The chosen site on cellulose synthase posed an awkward chemical problem. Its loops are rich in alanine and glycine, which offer little side chain to grip, and its nonpolar patches lie among polar groups that are costly to bury without a partner. A 65-residue minibinder was modelled against this surface.

Target sequence: MKQEDLQTSTTLDYYRQRQTQPGWQDLVGLLIAGISDNAGDEDKRQFLNLVGEQLACRFPQPAAATVGELEDGLNRLWSGFHWGYVRLTPEATALSLRHCATPAGQSEPVWVSGLAAVLEGAYARWLLDQGGQRHVALRWQQDSAGGEMTFRYENSR

Starting binder: MTEEEIAALSDEELYELAREKAREMYRQRGEDDEEKVDEFARRLAKALREGESVIVGDDPLVRAI

The two are predicted to dock like this:
Amino acid sequence: MKQEDLQTSTTLDYYRQRQTQPGWQDLVGLLIAGISDNAGDEDKRQFLNLVGEQLACRFPQPAAATVGELEDGLNRLWSGFHWGYVRLTPEATALSLRHCATPAGQSEPVWVSGLAAVLEGAYARWLLDQGGQRHVALRWQQDSAGGEMTFRYENSR
Amino acid sequence: MTEEEIAALSDEELYELAREKAREMYRQRGEDDEEKVDEFARRLAKALREGESVIVGDDPLVRAI
Repeated sequence: MKQEDLQTSTTLDYYRQRQTQPGWQDLVGLLIAGISDNAGDEDKRQFLNLVGEQLACRFPQPAAATVGELEDGLNRLWSGFHWGYVRLTPEATALSLRHCATPAGQSEPVWVSGLAAVLEGAYARWLLDQGGQRHVALRWQQDSAGGEMTFRYENSR
Repeated sequence: MTEEEIAALSDEELYELAREKAREMYRQRGEDDEEKVDEFARRLAKALREGESVIVGDDPLVRAI
């Protein structure tokens, strides 16, 4: 690995951190915590799923013929957001979405569940727009180790 | 669809299936452009014949390769 490549990666990390908006990130964390304190887990999830759906509507993905095309489009978006990246893994009866390097927030368990609920709604809408069906569930697998979150898109019938 | 089911389709049958899926997807997106439908259908049919993993309309599962 060239020294310039390492310095470039460190420079990119610096700018990604500086693009974080102190205050705004804290405010979002407080809003998620307030929802958590005042709503049951399912109501919180449903509300944040709707927020995620609106995110996907605002940042639609081009029509993708393959899973790899969709992954590439999503990662262009995530790179611009500094929200990490996603890997899409097709399985026999499901699509697995592993979202890596998610942004950290205050009150990690509350932040993680809130962010996961937003991503759940966003991924569900993006897959619907690619020809998926509304009845096919997309669900966070309630994992959070190392800033990774796994979602499954699976027809449970 | 399974690899066996796809392999059993003629090229024309596969293309017509891909067109049906493309038209449904673009209609859901609010688009009415047959040129886009045909272009996407060619890409989708090619991906299916080559064994690529796809997202297909009424079957939400990608074909595992």

All structures were computed, and the effect of each swap came from comparing predicted interfaces, with nothing measured experimentally. Each trial altered the working design, the best one up to that point.

## Trial 1: G57D

G57D, in the binder's C-terminal loop, was predicted to destabilize the complex severely. The backbone of G57 had hydrogen-bonded to target Q133, whereas the variant had no reliable pose. A charged side chain may have been hard to accommodate here. The starting design was retained.

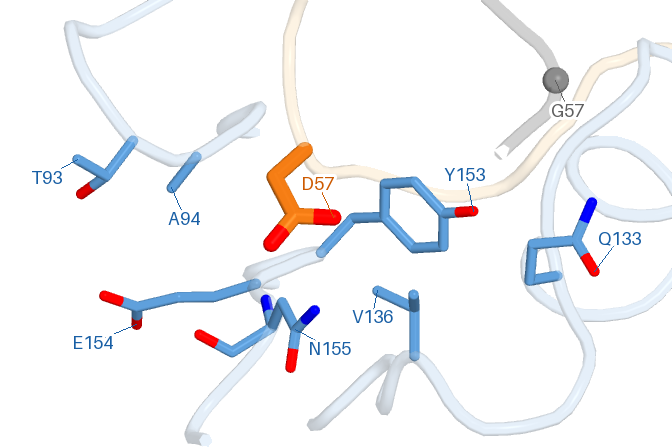
G57D overlaid on the earlier pose near target Q133, V136 and Y153, with the old side chain gray, the new one orange and target residues blue. The close-ups each come from a single predicted structure, whose polar contacts are dashed; the discussion ignores those that don't recur across predictions.

## Trial 2: A47F

A large destabilization was predicted for A47F, in binder helix 3, and it was dropped. A47 had only grazed target T66, and with phenylalanine the binder could not be placed with confidence. The ring may have needed more room than was available.

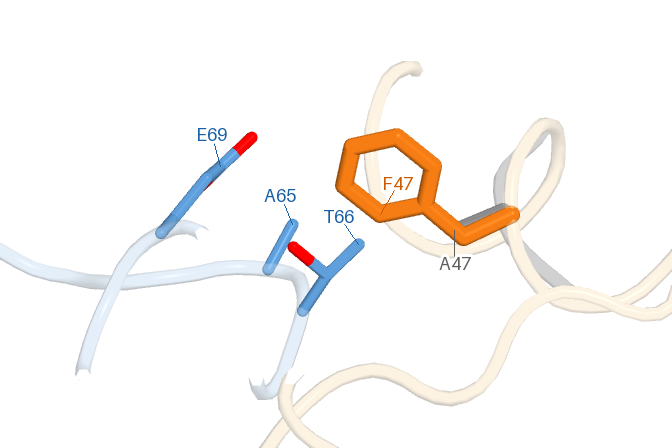
A47F overlaid on the earlier pose, beside target A65, T66 and E69.

## Trial 3: Q28E

Q28E, in helix 2, was predicted to destabilize the complex and was not kept. Q28 had hydrogen-bonded to the backbone of target L128, but E28 made no stable contact. Glutamate lacks the amide hydrogens that a backbone carbonyl accepts, which probably explained the loss.

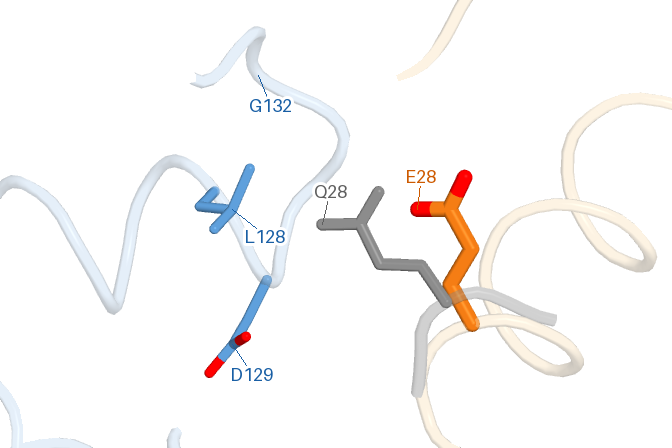
Q28E with target L128, D129 and G132.

## Trial 4: F40H/D58N/R63F

Together, F40H/D58N/R63F were predicted to stabilize the complex, and the variant became the working design. In helix 3, H40 lay against target A63, A64 and A65, as F40 had. Loop residue 58 remained peripheral, near target Q133. The clearest change came at loop position 63, where arginine had lacked a lasting contact and phenylalanine settled onto target V67, P90 and L95.

The pose also shifted, and binder I55 gained a backbone hydrogen bond with target A65. Covering a nonpolar patch with a ring was a plausible source of the gain, but no swap was tested alone.

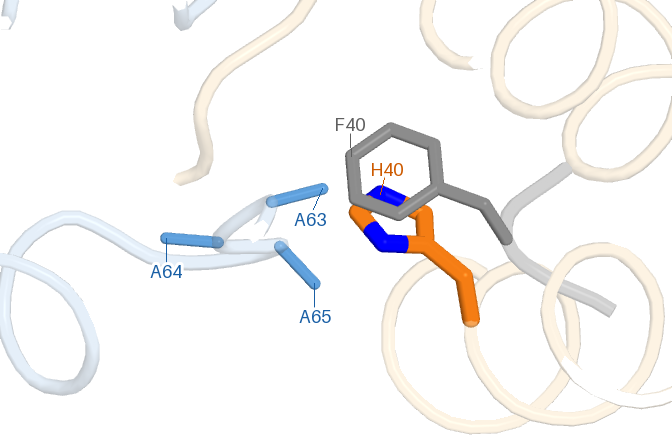
F40H with target A63, A64 and A65.

## Trial 5: Y26V

With Y26V, in helix 2, predicted stability fell sharply, so tyrosine stayed. Y26 had rested on target A63, a contact that V26 did not maintain. Valine was probably too short to reach it, and new packing between binder R29 and target P62 did not compensate.

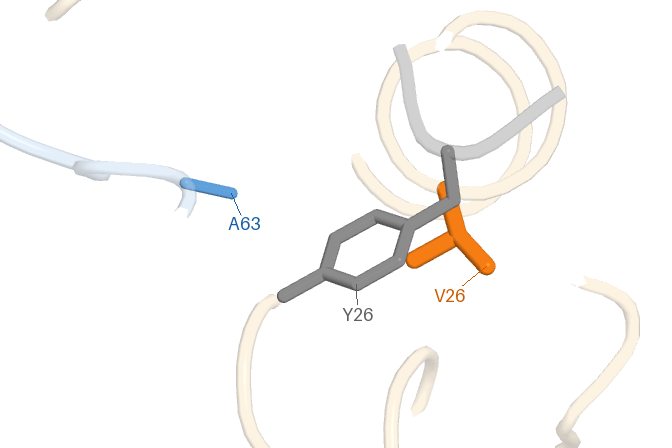
Y26V with target A63.

## Trial 6: G57P

G57P was predicted to stabilize the complex and was carried forward. By this stage G57 only brushed target Q130 and G131. P57 likewise brushed G131, and binder D59 lost its packing on target Q133, so the contacts did not explain the gain. Compact and uncharged, unlike the earlier aspartate, proline may have stiffened the loop in a useful shape.

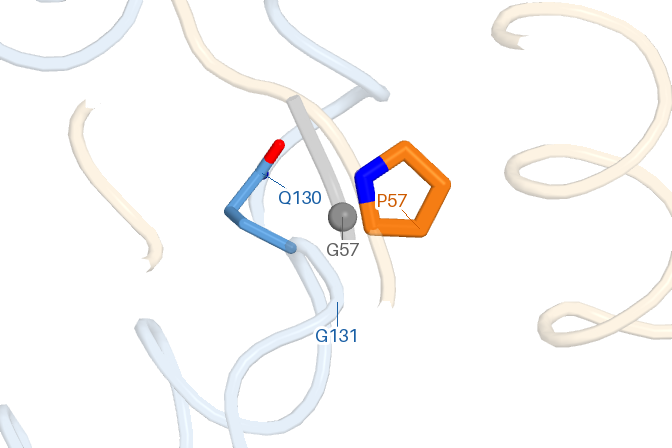
G57P with target Q130 and G131.

## Trial 7: A47E

A47E was predicted to destabilize the complex strongly and was discarded. E47 pressed against target T66, which alanine had hardly reached, but binder R43, S53 and L61 lost packing on target E69, P90 and Y153, respectively. Together with A47F, this suggested that position 47 had little room for a larger side chain.

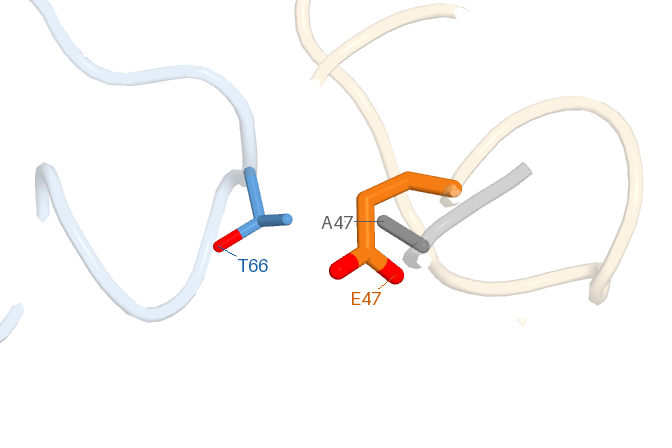
A47E with target T66.

## Trial 8: R29Q

The prediction for R29Q, in helix 2, was a less stable complex, and arginine was retained. R29 had hydrogen-bonded to the backbones of target Q61 and D129 while lying against A63. Q29 kept only the bond to D129, apparently lacking the length and donor groups to bridge both stretches of the target.

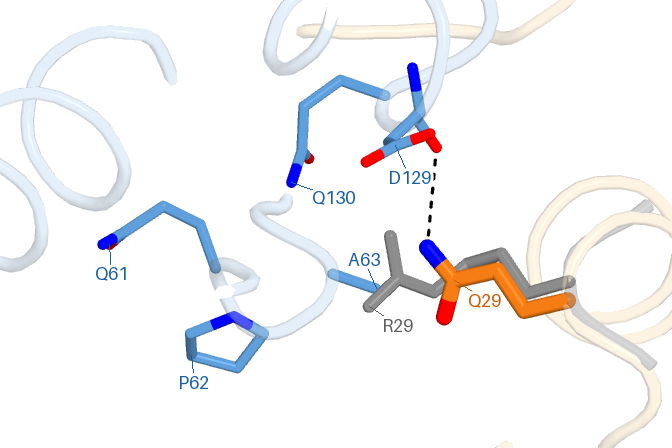
R29Q with target Q61, P62, A63, D129 and Q130.

## Trial 9: R43K/L44N/V62L

The combination R43K/L44N/V62L was predicted to destabilize the complex greatly and was set aside. In helix 3, K43 preserved the salt bridge to target E69 but packed on A65 instead of E69, while N44 moved closer to A65 than leucine had been. In the loop, V62 had covered target V67, P90 and L95, whereas L62 faced L127, G131, G132 and Y153. Loop rearrangement or loss of the nonpolar L44 could have been costly, but the effects were not separable.

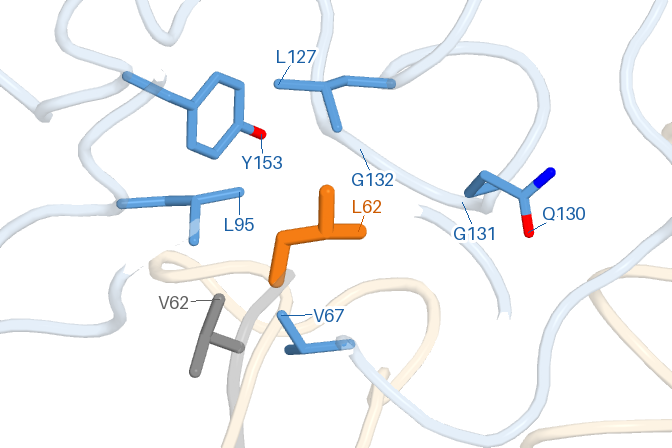
V62L with target V67, L95, L127, G131, G132 and Y153.

## Trial 10: Q28R

Q28R left predicted stability essentially unchanged and was not adopted. Q28 had been making only marginal contact with target G131, while R28 lay against it and hydrogen-bonded to the backbones of G131 and G132. Unlike glutamate, both glutamine and arginine can donate hydrogen bonds, which may be why either was tolerated.

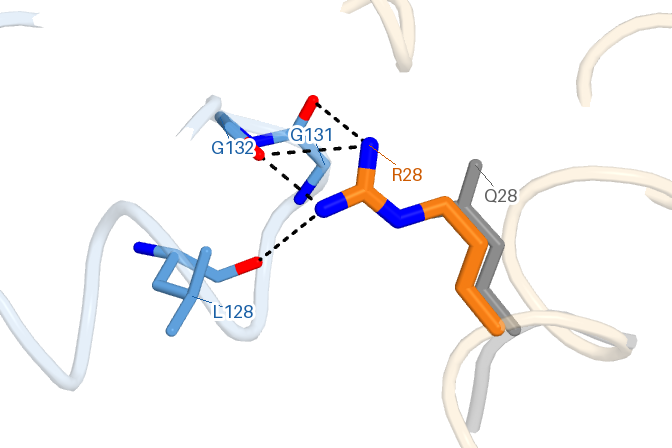
Q28R with target L128, G131 and G132.

## Trial 11: L61P

No appreciable change in stability was predicted for the loop swap L61P, and leucine remained. L61 had contacted target L127 and Y153. P61 kept Y153 and exchanged L127 for G131 and G132, so one nonpolar fit seemed to substitute for another.

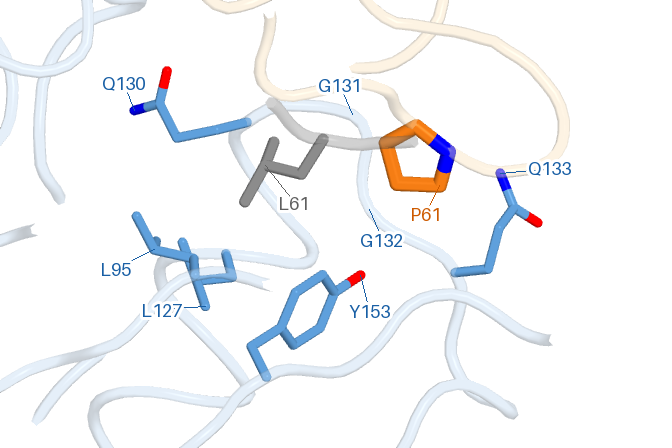
L61P with target L127, G131, G132 and Y153.

## Trial 12: N58G

N58G was predicted to stabilize the complex and entered the working design. Glycine preserved the backbone-to-backbone hydrogen bond with target G131, although the backbone bond to Q133 was lost. Meanwhile, binder Q28 gained packing on G131 and hydrogen bonds to the backbones of L128 and G132. Removing the side chain may have let the loop and helix 2 sit better against the target.

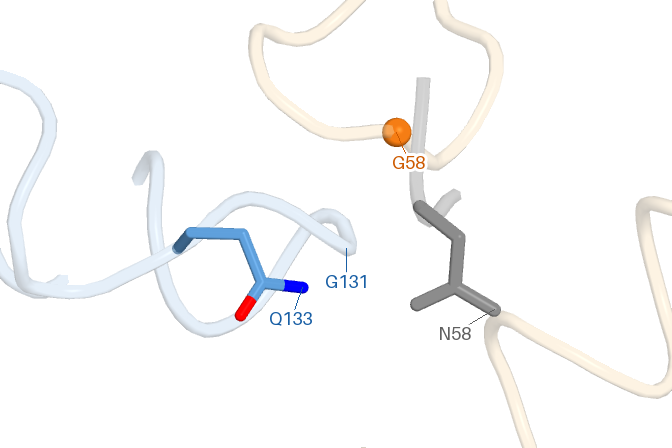
N58G with target G131 and Q133.

## Trial 13: P57L

A much less stable complex was predicted for P57L, so proline stayed. P57 had rested on target G131, whereas L57 reached L127, Q130 and G132. Elsewhere, binder R43, S53 and I55 lost packing on target E69, P90 and L70, respectively. As with aspartate, a projecting side chain here appeared to disturb the wider fit.

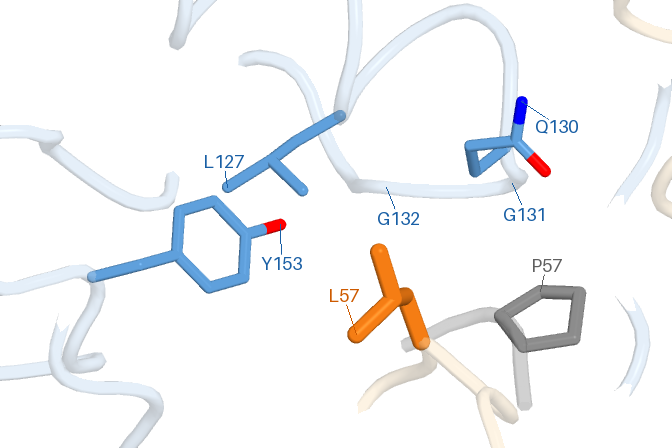
P57L with target L127, Q130, G131, G132 and Y153, the old binder overlaid on the new pose.

## Trial 14: V62A

V62A was predicted to destabilize the complex and was rejected. By now V62 only skimmed target A92 and T93, and A62 had no persistent contact. Hydrogen bonds from binder A64 to target A92 and from binder Q28 to target L128 also disappeared. Valine, branched close to the backbone unlike alanine or leucine, may have helped hold the loop extended.

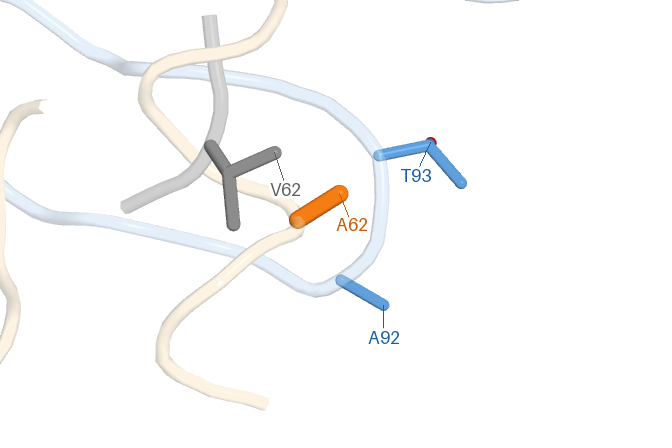
V62A with target A92 and T93.

## Trial 15: S53N

The loop swap S53N was predicted to be about neutral for stability, and serine was kept. Both residues formed a backbone-to-backbone hydrogen bond with target V67 and lay against V67 and P90. A slightly larger polar side chain apparently fitted without adding anything.

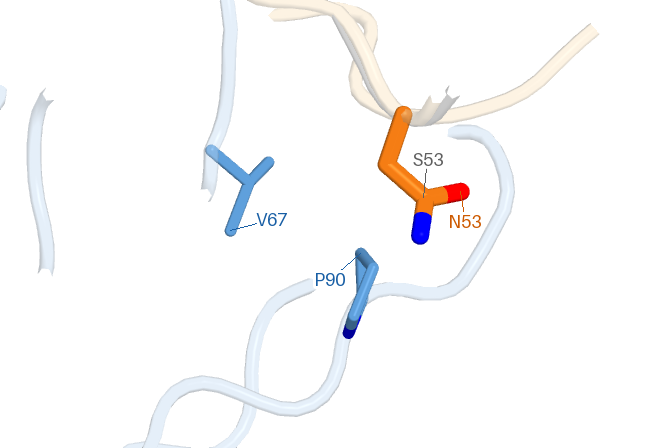
S53N with target V67 and P90.

## Trial 16: M25Y

Predicted stability declined with M25Y, in helix 2, and the working design stood. Y25 retained methionine's contacts with target A63 and Q130, added G131 and hydrogen-bonded to the backbone of D129. However, binder Q28 lost its hold on target L128, G131 and G132. The rigid ring probably gained its contacts at that neighbor's expense.

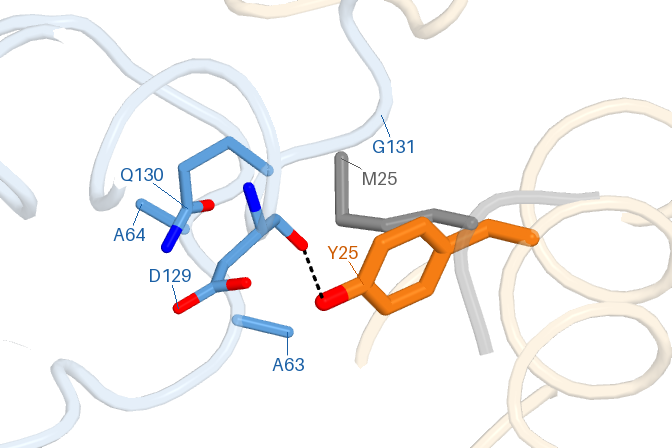
M25Y with target A63, A64, D129, Q130 and G131.

## Trial 17: R43V/I55A/F63Y

R43V/I55A/F63Y was predicted to destabilize the complex drastically and was not pursued. No dependable pose emerged. R43 had formed the salt bridge to target E69, and I55 had packed on T66, V67 and L70. F63 had occupied the largely nonpolar patch around V67, P90, L95 and Y153. Losing the charge, shrinking the isoleucine or burying a hydroxyl could each have contributed.

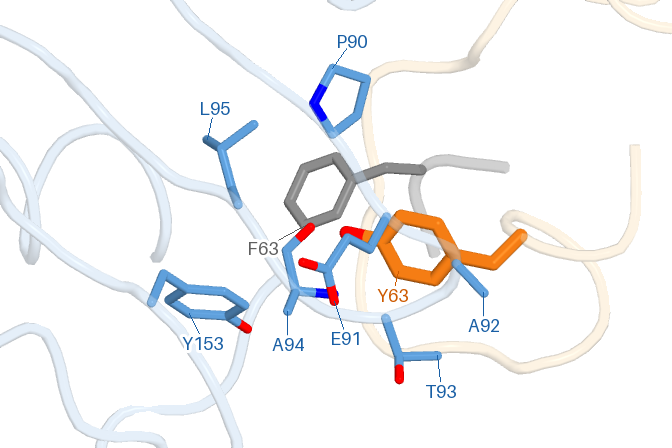
F63Y overlaid on the earlier pose, with target P90, A92, T93, A94, L95 and Y153.

## Trial 18: S53A

For S53A, the predicted destabilization was large, and serine was retained. A53 lost both the backbone hydrogen bond with target V67 and the packing on V67 and P90. The pose shifted, and binder Q28 disengaged from target L128, G131 and G132. Since asparagine had been tolerated, a small polar side chain may have helped position this backbone.

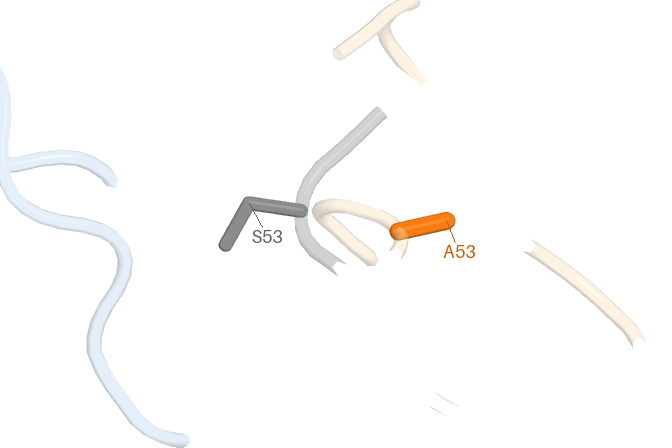
S53A with the old binder overlaid on the new pose and no target residue near enough to draw.

## The final design

The best design came from trial 12 and carried F40H/G57P/D58G/R63F relative to the start. It was predicted to form a far more stable complex, with a confidently modelled interface.

Final binder: MTEEEIAALSDEELYELAREKAREMYRQRGEDDEEKVDEHARRLAKALREGESVIVPGDPLVFAI

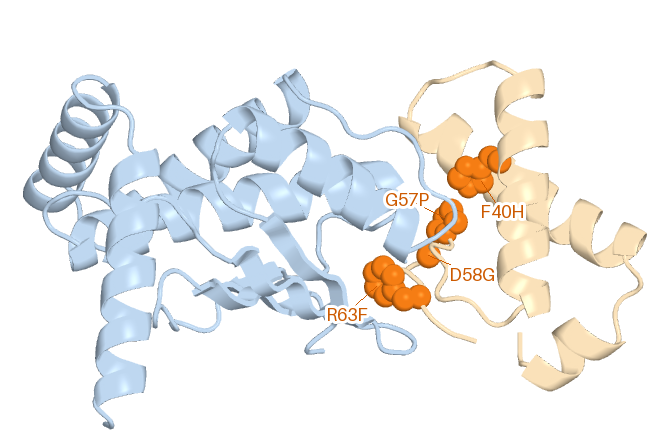
The final complex, with the target pale blue, the binder pale orange and side chains that differ from the start shown as orange spheres.

## What the predictions favored

In the helices, the predictions favored a large side chain at binder position 26 to reach target A63, and arginine at 29 to bridge the backbones of target Q61 and D129. They also favored a hydrogen-bond donor at 28, flexible methionine at 25 and small alanine at 47. In the final model, binder H40 covered target A63 to A65 and binder R43 paired with target E69, although neither position was tested alone.

The binder's loop combined backbone hydrogen bonds with nonpolar packing. The predictions favored serine or asparagine at 53, proline at 57, glycine at 58, leucine or proline at 61 and valine at 62. Binder I55 and F63 covered the target's hydrophobic surface around V67, L70, P90 and L95, though their importance was inferred only from contacts and combined swaps.

The predictions disfavored acidic residues at 28, 47 and 57, added bulk at 25 and 47, leucine at 57, and shorter side chains at 26, 29, 53 and 62. New local contacts did not raise predicted stability when they came with the loss of established ones elsewhere.